Side-chain swaps in a nanobody designed against a GIY-YIG domain-containing protein

The target was a GIY-YIG domain-containing protein from Bacteria candidate phyla.

Target sequence: MFFVYLLKSFKSGKSYVGFTEKDVEVRLKEHNQGSNKFSDTNRPFKLIYFESFHCKLDALHREKFLKTGIGNRVIKAMIKEFDK

Starting nanobody, numbered sequentially along the chain: QVQLVESGGGVVQPGRSLRLSCAASGFTDNKLKMGWYRQAPGKQRELVASIFIAIGITNYADSVKGRFTISRDNSKNTMYLQMNSLKPEDTAVYYCAKYEYTSDGELETYWGQGTQVTVSS

Every structure and effect described here was computed by a predictive model rather than measured.

Trial 1. In silico, the affinity of the binder's K33P variant declined relative to the starting design, the first parent. K33, in CDR1, had rested against target F50, whereas the variant could not be placed reliably on the target. The long hydrocarbon stem of lysine can lie along an aromatic ring. Proline lacks that reach, restricts the backbone and removes an amide hydrogen, so it may have disturbed both the contact and the local fold. The swap was dropped.

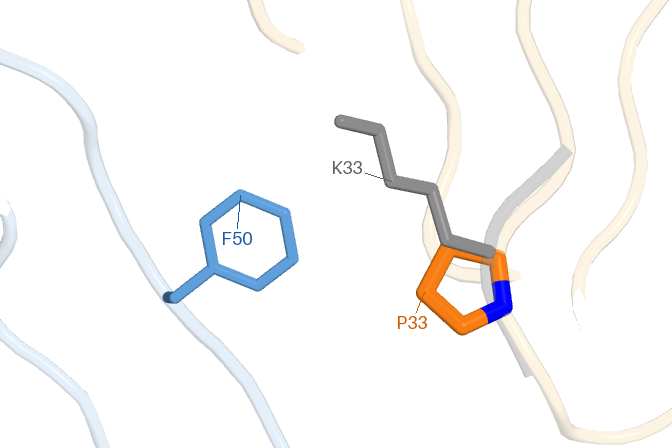
K33P overlaid on the parent's pose near target F50, with the old side chain gray, the new one orange and the target blue. These views use one predicted model apiece and draw its polar contacts as dashes; only those that persist from model to model count as bonds in the text.

Trial 2. The predicted outcome of L32M with E106D was a gain in binding to the target. In CDR1, L32 had touched target F82, while M32 lay against target L47 and F50. Flexible, unbranched methionine may have fitted this hydrophobic patch more easily. Binder position 106, in CDR3, only grazed target K29 before and after, and binder Y99 lost its hydrogen bond to target E25. Neither swap could be credited alone, and both were carried into the new parent.

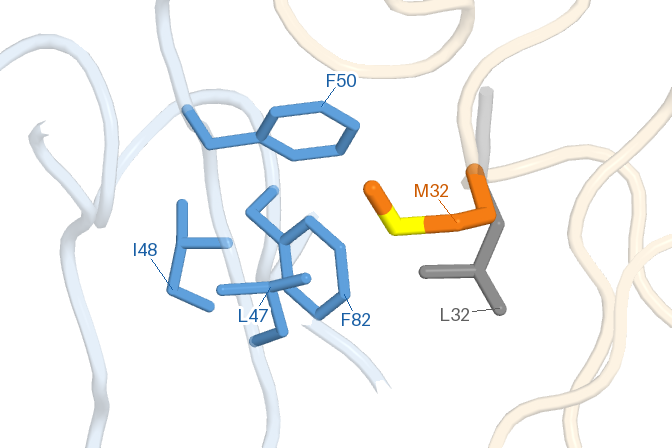
L32M among target L47, I48, F50 and F82.

Trial 3. Once the binder acquired K33V and I55F, the complex was expected to be far less stable. In the parent, K33 met target F50, and I55 of CDR2 sat among target Y49, M78, E81 and F82. The variant had no dependable binding arrangement. Valine may have been too short for the first site, or phenylalanine too bulky for the second, and neither was kept.

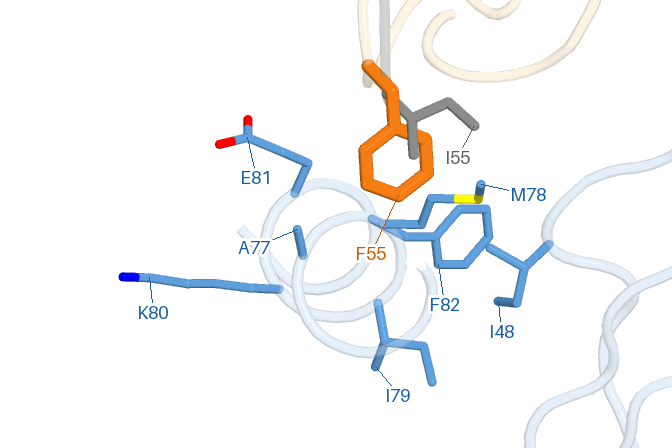
I55F overlaid on the parent's pose near target I48, M78, E81 and F82.

Trial 4. For L107I with T109S, predicted binding was much lower. Both positions lie in CDR3, where L107 had contacted target E25, L28 and L47, and T109 had formed a hydrogen bond to target E25. The new contacts could not be established. Isoleucine branches closer to the backbone than leucine, and serine keeps the hydroxyl of threonine without its methyl group, so side-chain shape probably mattered at one or both positions. The parent was retained.

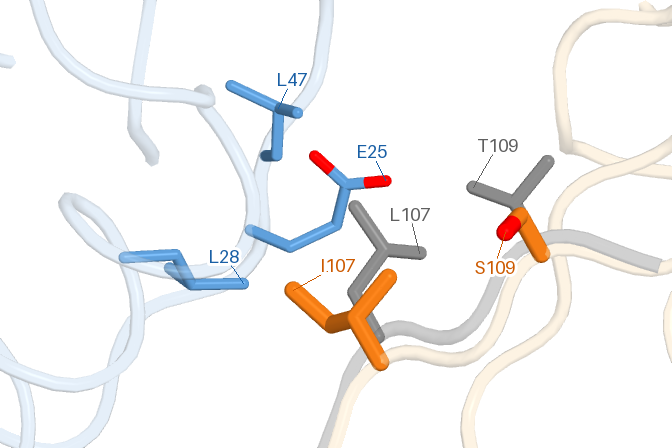
L107I and T109S overlaid on the parent's pose near target E25, L28 and L47.

Trial 5. When K33P was made in the parent carrying M32 and D106, modelled affinity fell sharply. Binder K33 had still leaned on target F50, and the proline variant again found no convincing fit. A loss in two backgrounds suggested that the difficulty lay in the swap itself, through either the missing lysine or the constrained backbone. It was discarded.

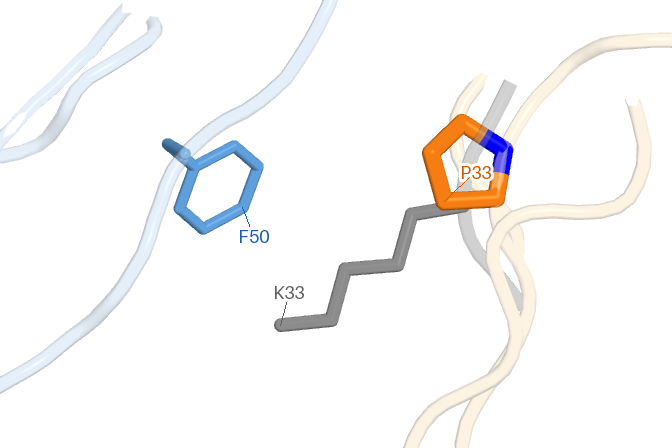
K33P overlaid on the parent's pose beside target F50.

Trial 6. D29S pushed predicted binding steeply downward. D29, in CDR1, had only brushed target K46, and the variant's position on the target was uncertain. So slight a contact did not explain so large a loss. The aspartate may have attracted the lysine over a distance or helped to shape its own loop, roles that neutral serine might fill poorly. The binder kept D29.

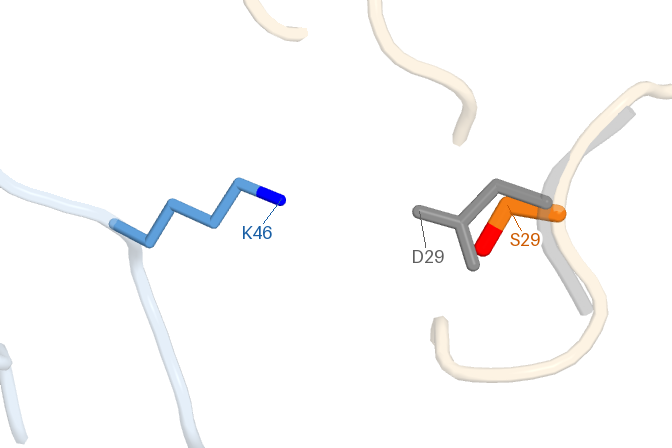
D29S overlaid on the parent's pose near target K46.

Trial 7. In silico, the affinity of the E108K variant was about on par with that of the parent. Neither glutamate nor lysine at this CDR3 position made a lasting contact with the target, which may explain why a full reversal of charge was tolerated. The parent stayed unchanged.

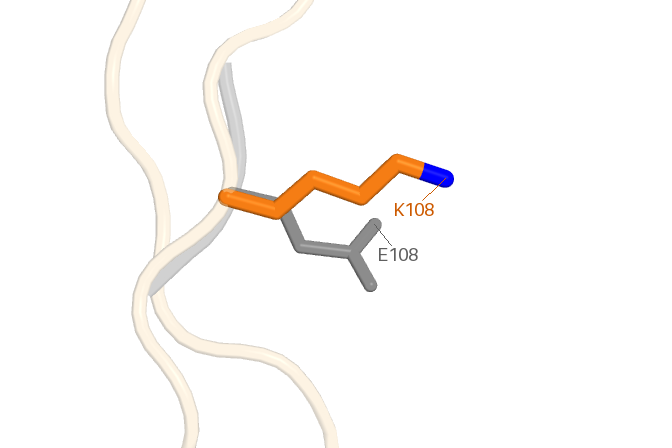
E108K, with no target residue close enough to be drawn.

Trial 8. The computed outcome of I55L was no real change in binding. In CDR2, leucine preserved the contacts of isoleucine with target Y49, M78 and F82, and exchanged target E81 for I48. The two side chains match in size and are similarly hydrophobic, so this largely nonpolar site apparently accepted either branching pattern. I55 was retained.

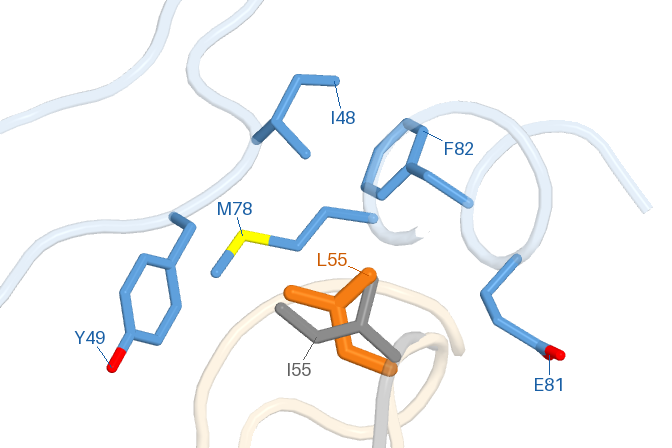
I55L among target I48, Y49, M78, E81 and F82.

Trial 9. With Y101W in the binder, the complex was predicted to be much less stable. Y101, in CDR3, had lain against target L28 and K46 and formed a hydrogen bond to the backbone of target L47. No trustworthy placement emerged with tryptophan. Its larger ring system has no hydroxyl and presents its hydrogen-bond donor elsewhere, so it probably could not reproduce both the fit and the bond. The swap was rejected.

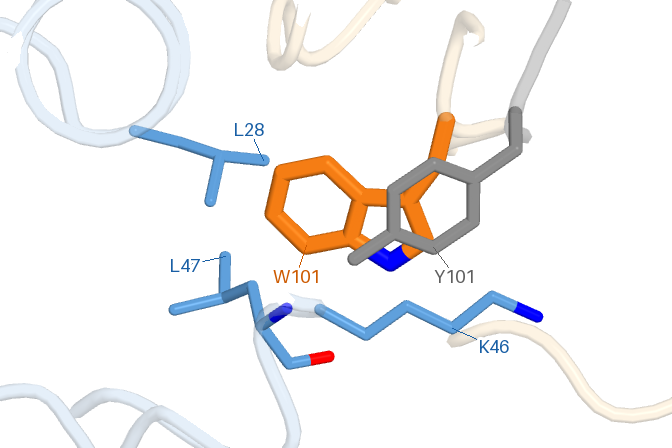
Y101W overlaid on the parent's pose near target L28, K46 and L47.

Trial 10. For I55V with Y101F, modelled binding was far lower. Each swap trimmed one small group. Valine offered one carbon fewer to target Y49, M78, E81 and F82, while phenylalanine lacked the hydroxyl that presumably bonded to the backbone of target L47. Losing that bond was a plausible cause, but the variant's contacts were unresolved and the swaps were not tested separately. Both were set aside.

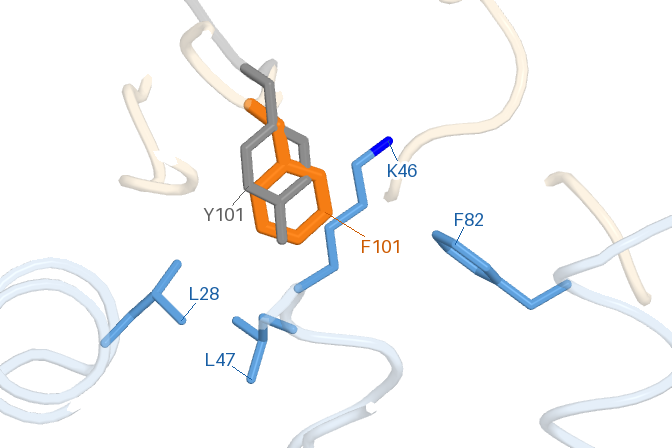
Y101F overlaid on the parent's pose near target L28, K46, L47 and F82.

Trial 11. When D106G was made, the binder's predicted affinity climbed. D106 had skimmed target K29, and G106 was in equally faint contact with target L28. The clearer change came next door in CDR3, where the backbone of G105 gained a hydrogen bond to target N32. Glycine permits backbone angles that other residues disfavor, and it may have let the loop settle against the target helix. This variant became the parent.

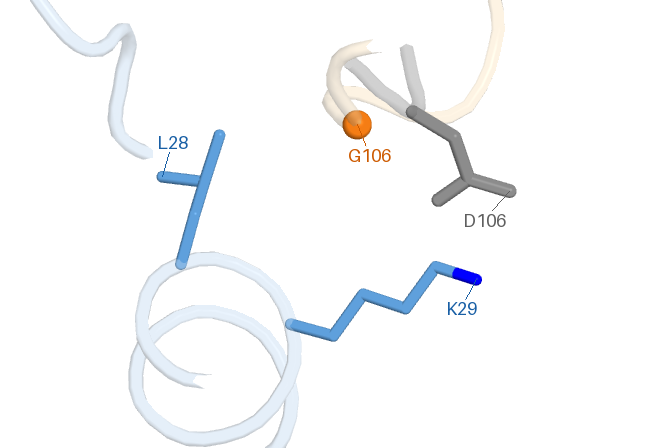
D106G near target L28 and K29.

Trial 12. Together, K33R and G106E drove computed binding strongly downward. Binder K33 had contacted target F50, G106 had lightly touched target L28, and the variant gave no credible complex. Arginine keeps the positive charge but ends in a broader group, while glutamate may have taken away the loop freedom of glycine. The starting design had accommodated E106, which cast some suspicion on arginine without isolating it. Neither swap was adopted.

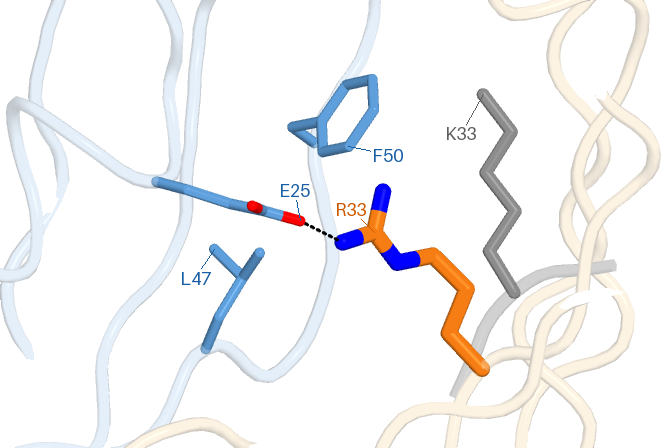
K33R near target E25, L47 and F50.

Trial 13. In silico, the variant carrying F52L and A54S declined greatly in affinity relative to the parent. In CDR2, F52 had pressed against target Y49 and F50, and A54 against target F82. The variant could not be positioned with any certainty. Leucine removed a ring from an aromatic cluster, and serine put a polar group where a methyl had met a nonpolar surface. Either could have been costly, and both were dropped.

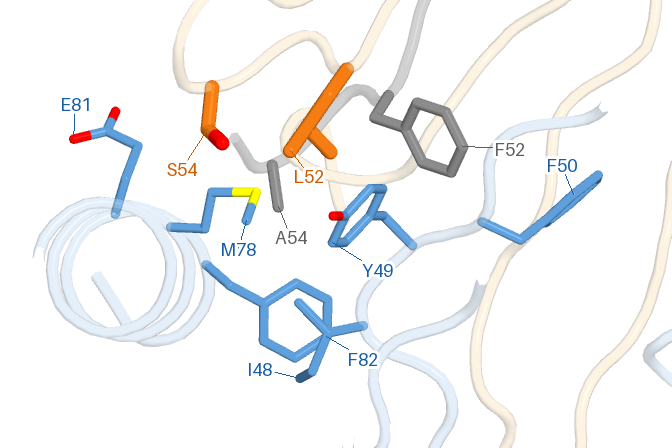
F52L and A54S near target Y49, F50, M78 and F82.

Trial 14. The predicted outcome of A54Y with Y101W was a large loss of binding. In this parent, A54 touched target F82, while Y101 touched target K46, L47 and F82 and kept its hydrogen bond to the L47 backbone. The new contacts were undetermined, but enlarging two neighbors of target F82 may have crowded the site. Y101W alone had been damaging in trial 9, so little could be concluded about A54Y. The parent stood.

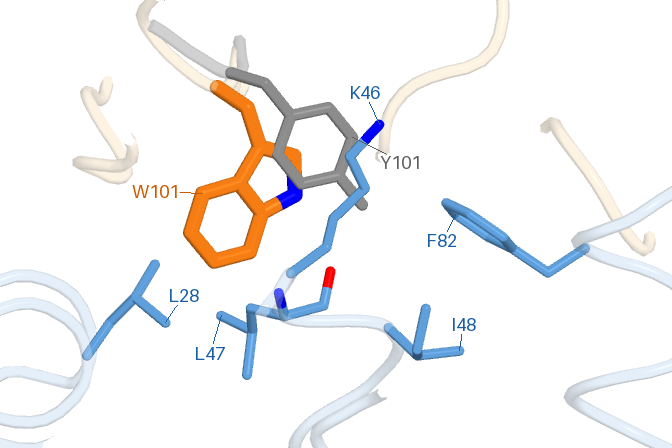
Y101W overlaid on the parent's pose near target L28, K46, L47 and F82.

Trial 15. Once the binder acquired L107H, the modelled complex was far less stable. L107 of CDR3 lay against target E25 in this parent, and the histidine variant had no well-defined binding mode. Histidine might seem a good partner for glutamate, but it is mostly uncharged at neutral pH, and its flat, polar ring probably replaced the nonpolar packing of leucine poorly. The binder kept L107.

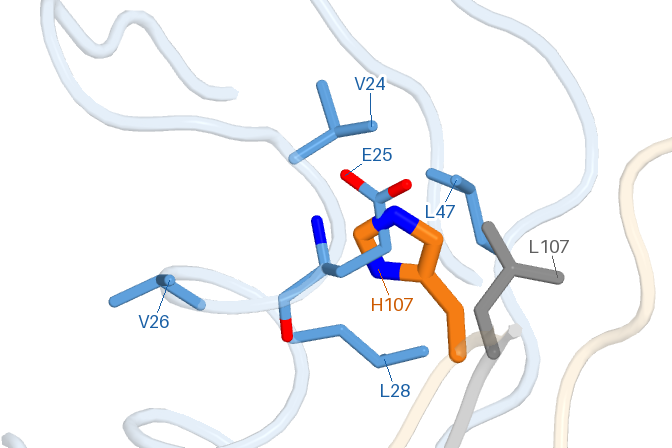
L107H overlaid on the parent's pose near target V24, E25, L28 and L47.

Trial 16. For F52V with Y101G, expected binding was much lower. The binder gave up the CDR2 ring that met target Y49 and F50, along with the CDR3 side chain that met target K46, L47 and F82. No reliable complex was obtained. Valine and glycine were presumably too small to cover these surfaces, although their shares of the loss could not be separated. Neither was carried forward.

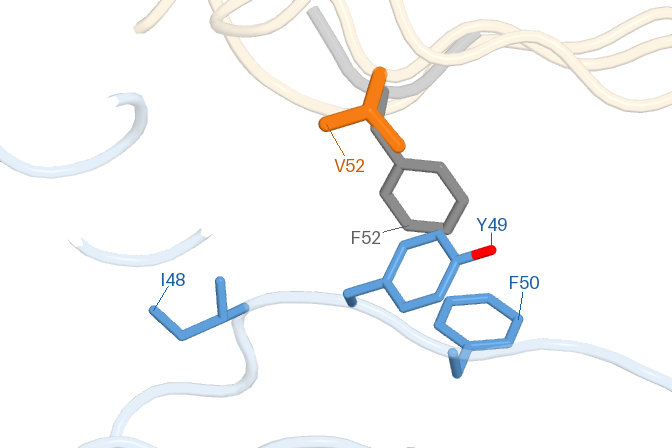
F52V overlaid on the parent's pose near target I48, Y49 and F50.

Trial 17. When E108K was made in the parent carrying G106, predicted affinity rose. As in trial 7, neither side chain at this CDR3 position held a persistent target contact. Elsewhere, binder I57 lost its contact with target M78, so the contacts did not explain the gain. Because the same swap had been neutral alongside D106, its effect may have depended on the charge or conformation of the surrounding loop. The swap was kept.

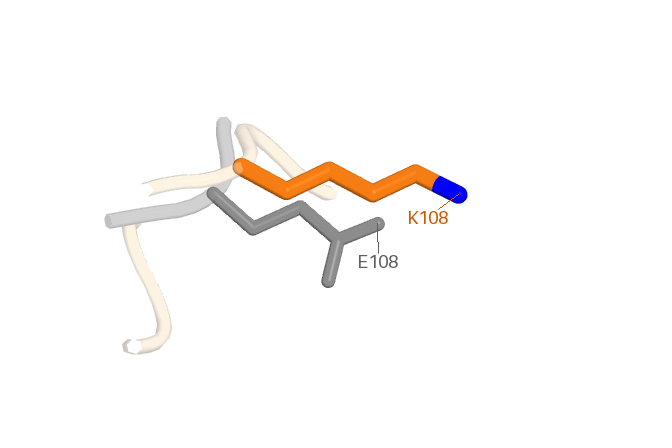
E108K, with no target residue within drawing range.

The best design came from trial 17. It differed from the start by L32M, E106G and E108K, and it was predicted to bind far better, with a confidently modelled interface.

Final sequence: QVQLVESGGGVVQPGRSLRLSCAASGFTDNKMKMGWYRQAPGKQRELVASIFIAIGITNYADSVKGRFTISRDNSKNTMYLQMNSLKPEDTAVYYCAKYEYTSDGGLKTYWGQGTQVTVSS

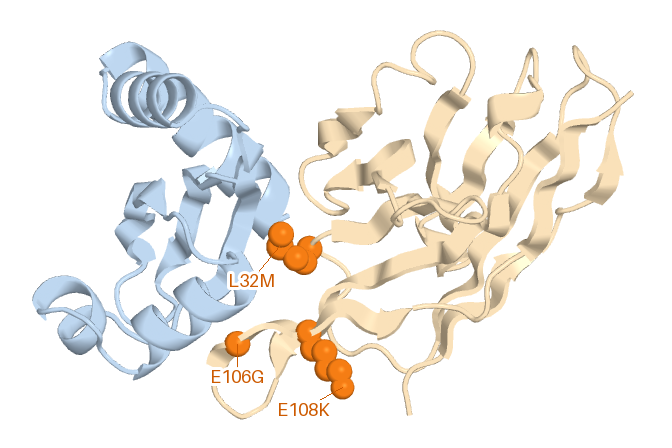
The final complex, with the target pale blue, the binder pale orange and the changes L32M, E106G and E108K as orange spheres.

The predictions favor a binder that covers target Y49, F50, M78 and F82 with closely fitting, largely nonpolar groups. In CDR2, this means an aromatic F52, a small A54, isoleucine or leucine at 55, and I57 against target Y49, although positions 52 and 54 were changed only in paired swaps. In CDR1, it means K31 hydrogen-bonded to the backbone of target F82, a flexible hydrophobic M32 against target L47 and F50, and a long K33 beside target F50.

In CDR3, the modelled interface rests on Y99 at target E25 and F50, Y101 bonded to the backbone of target L47, and a nonpolar L107 against target E25, L28 and L47. Binder D104 adds a salt bridge to target K29, and G105 a backbone hydrogen bond to target N32. Glycine is favored at binder position 106 and, in its company, lysine at 108.

The predictions argue against proline at binder position 33, serine at 29, tryptophan at 101 and histidine at 107. They also urge caution with paired swaps in the core of the interface, where even chemically similar replacements brought large computed losses.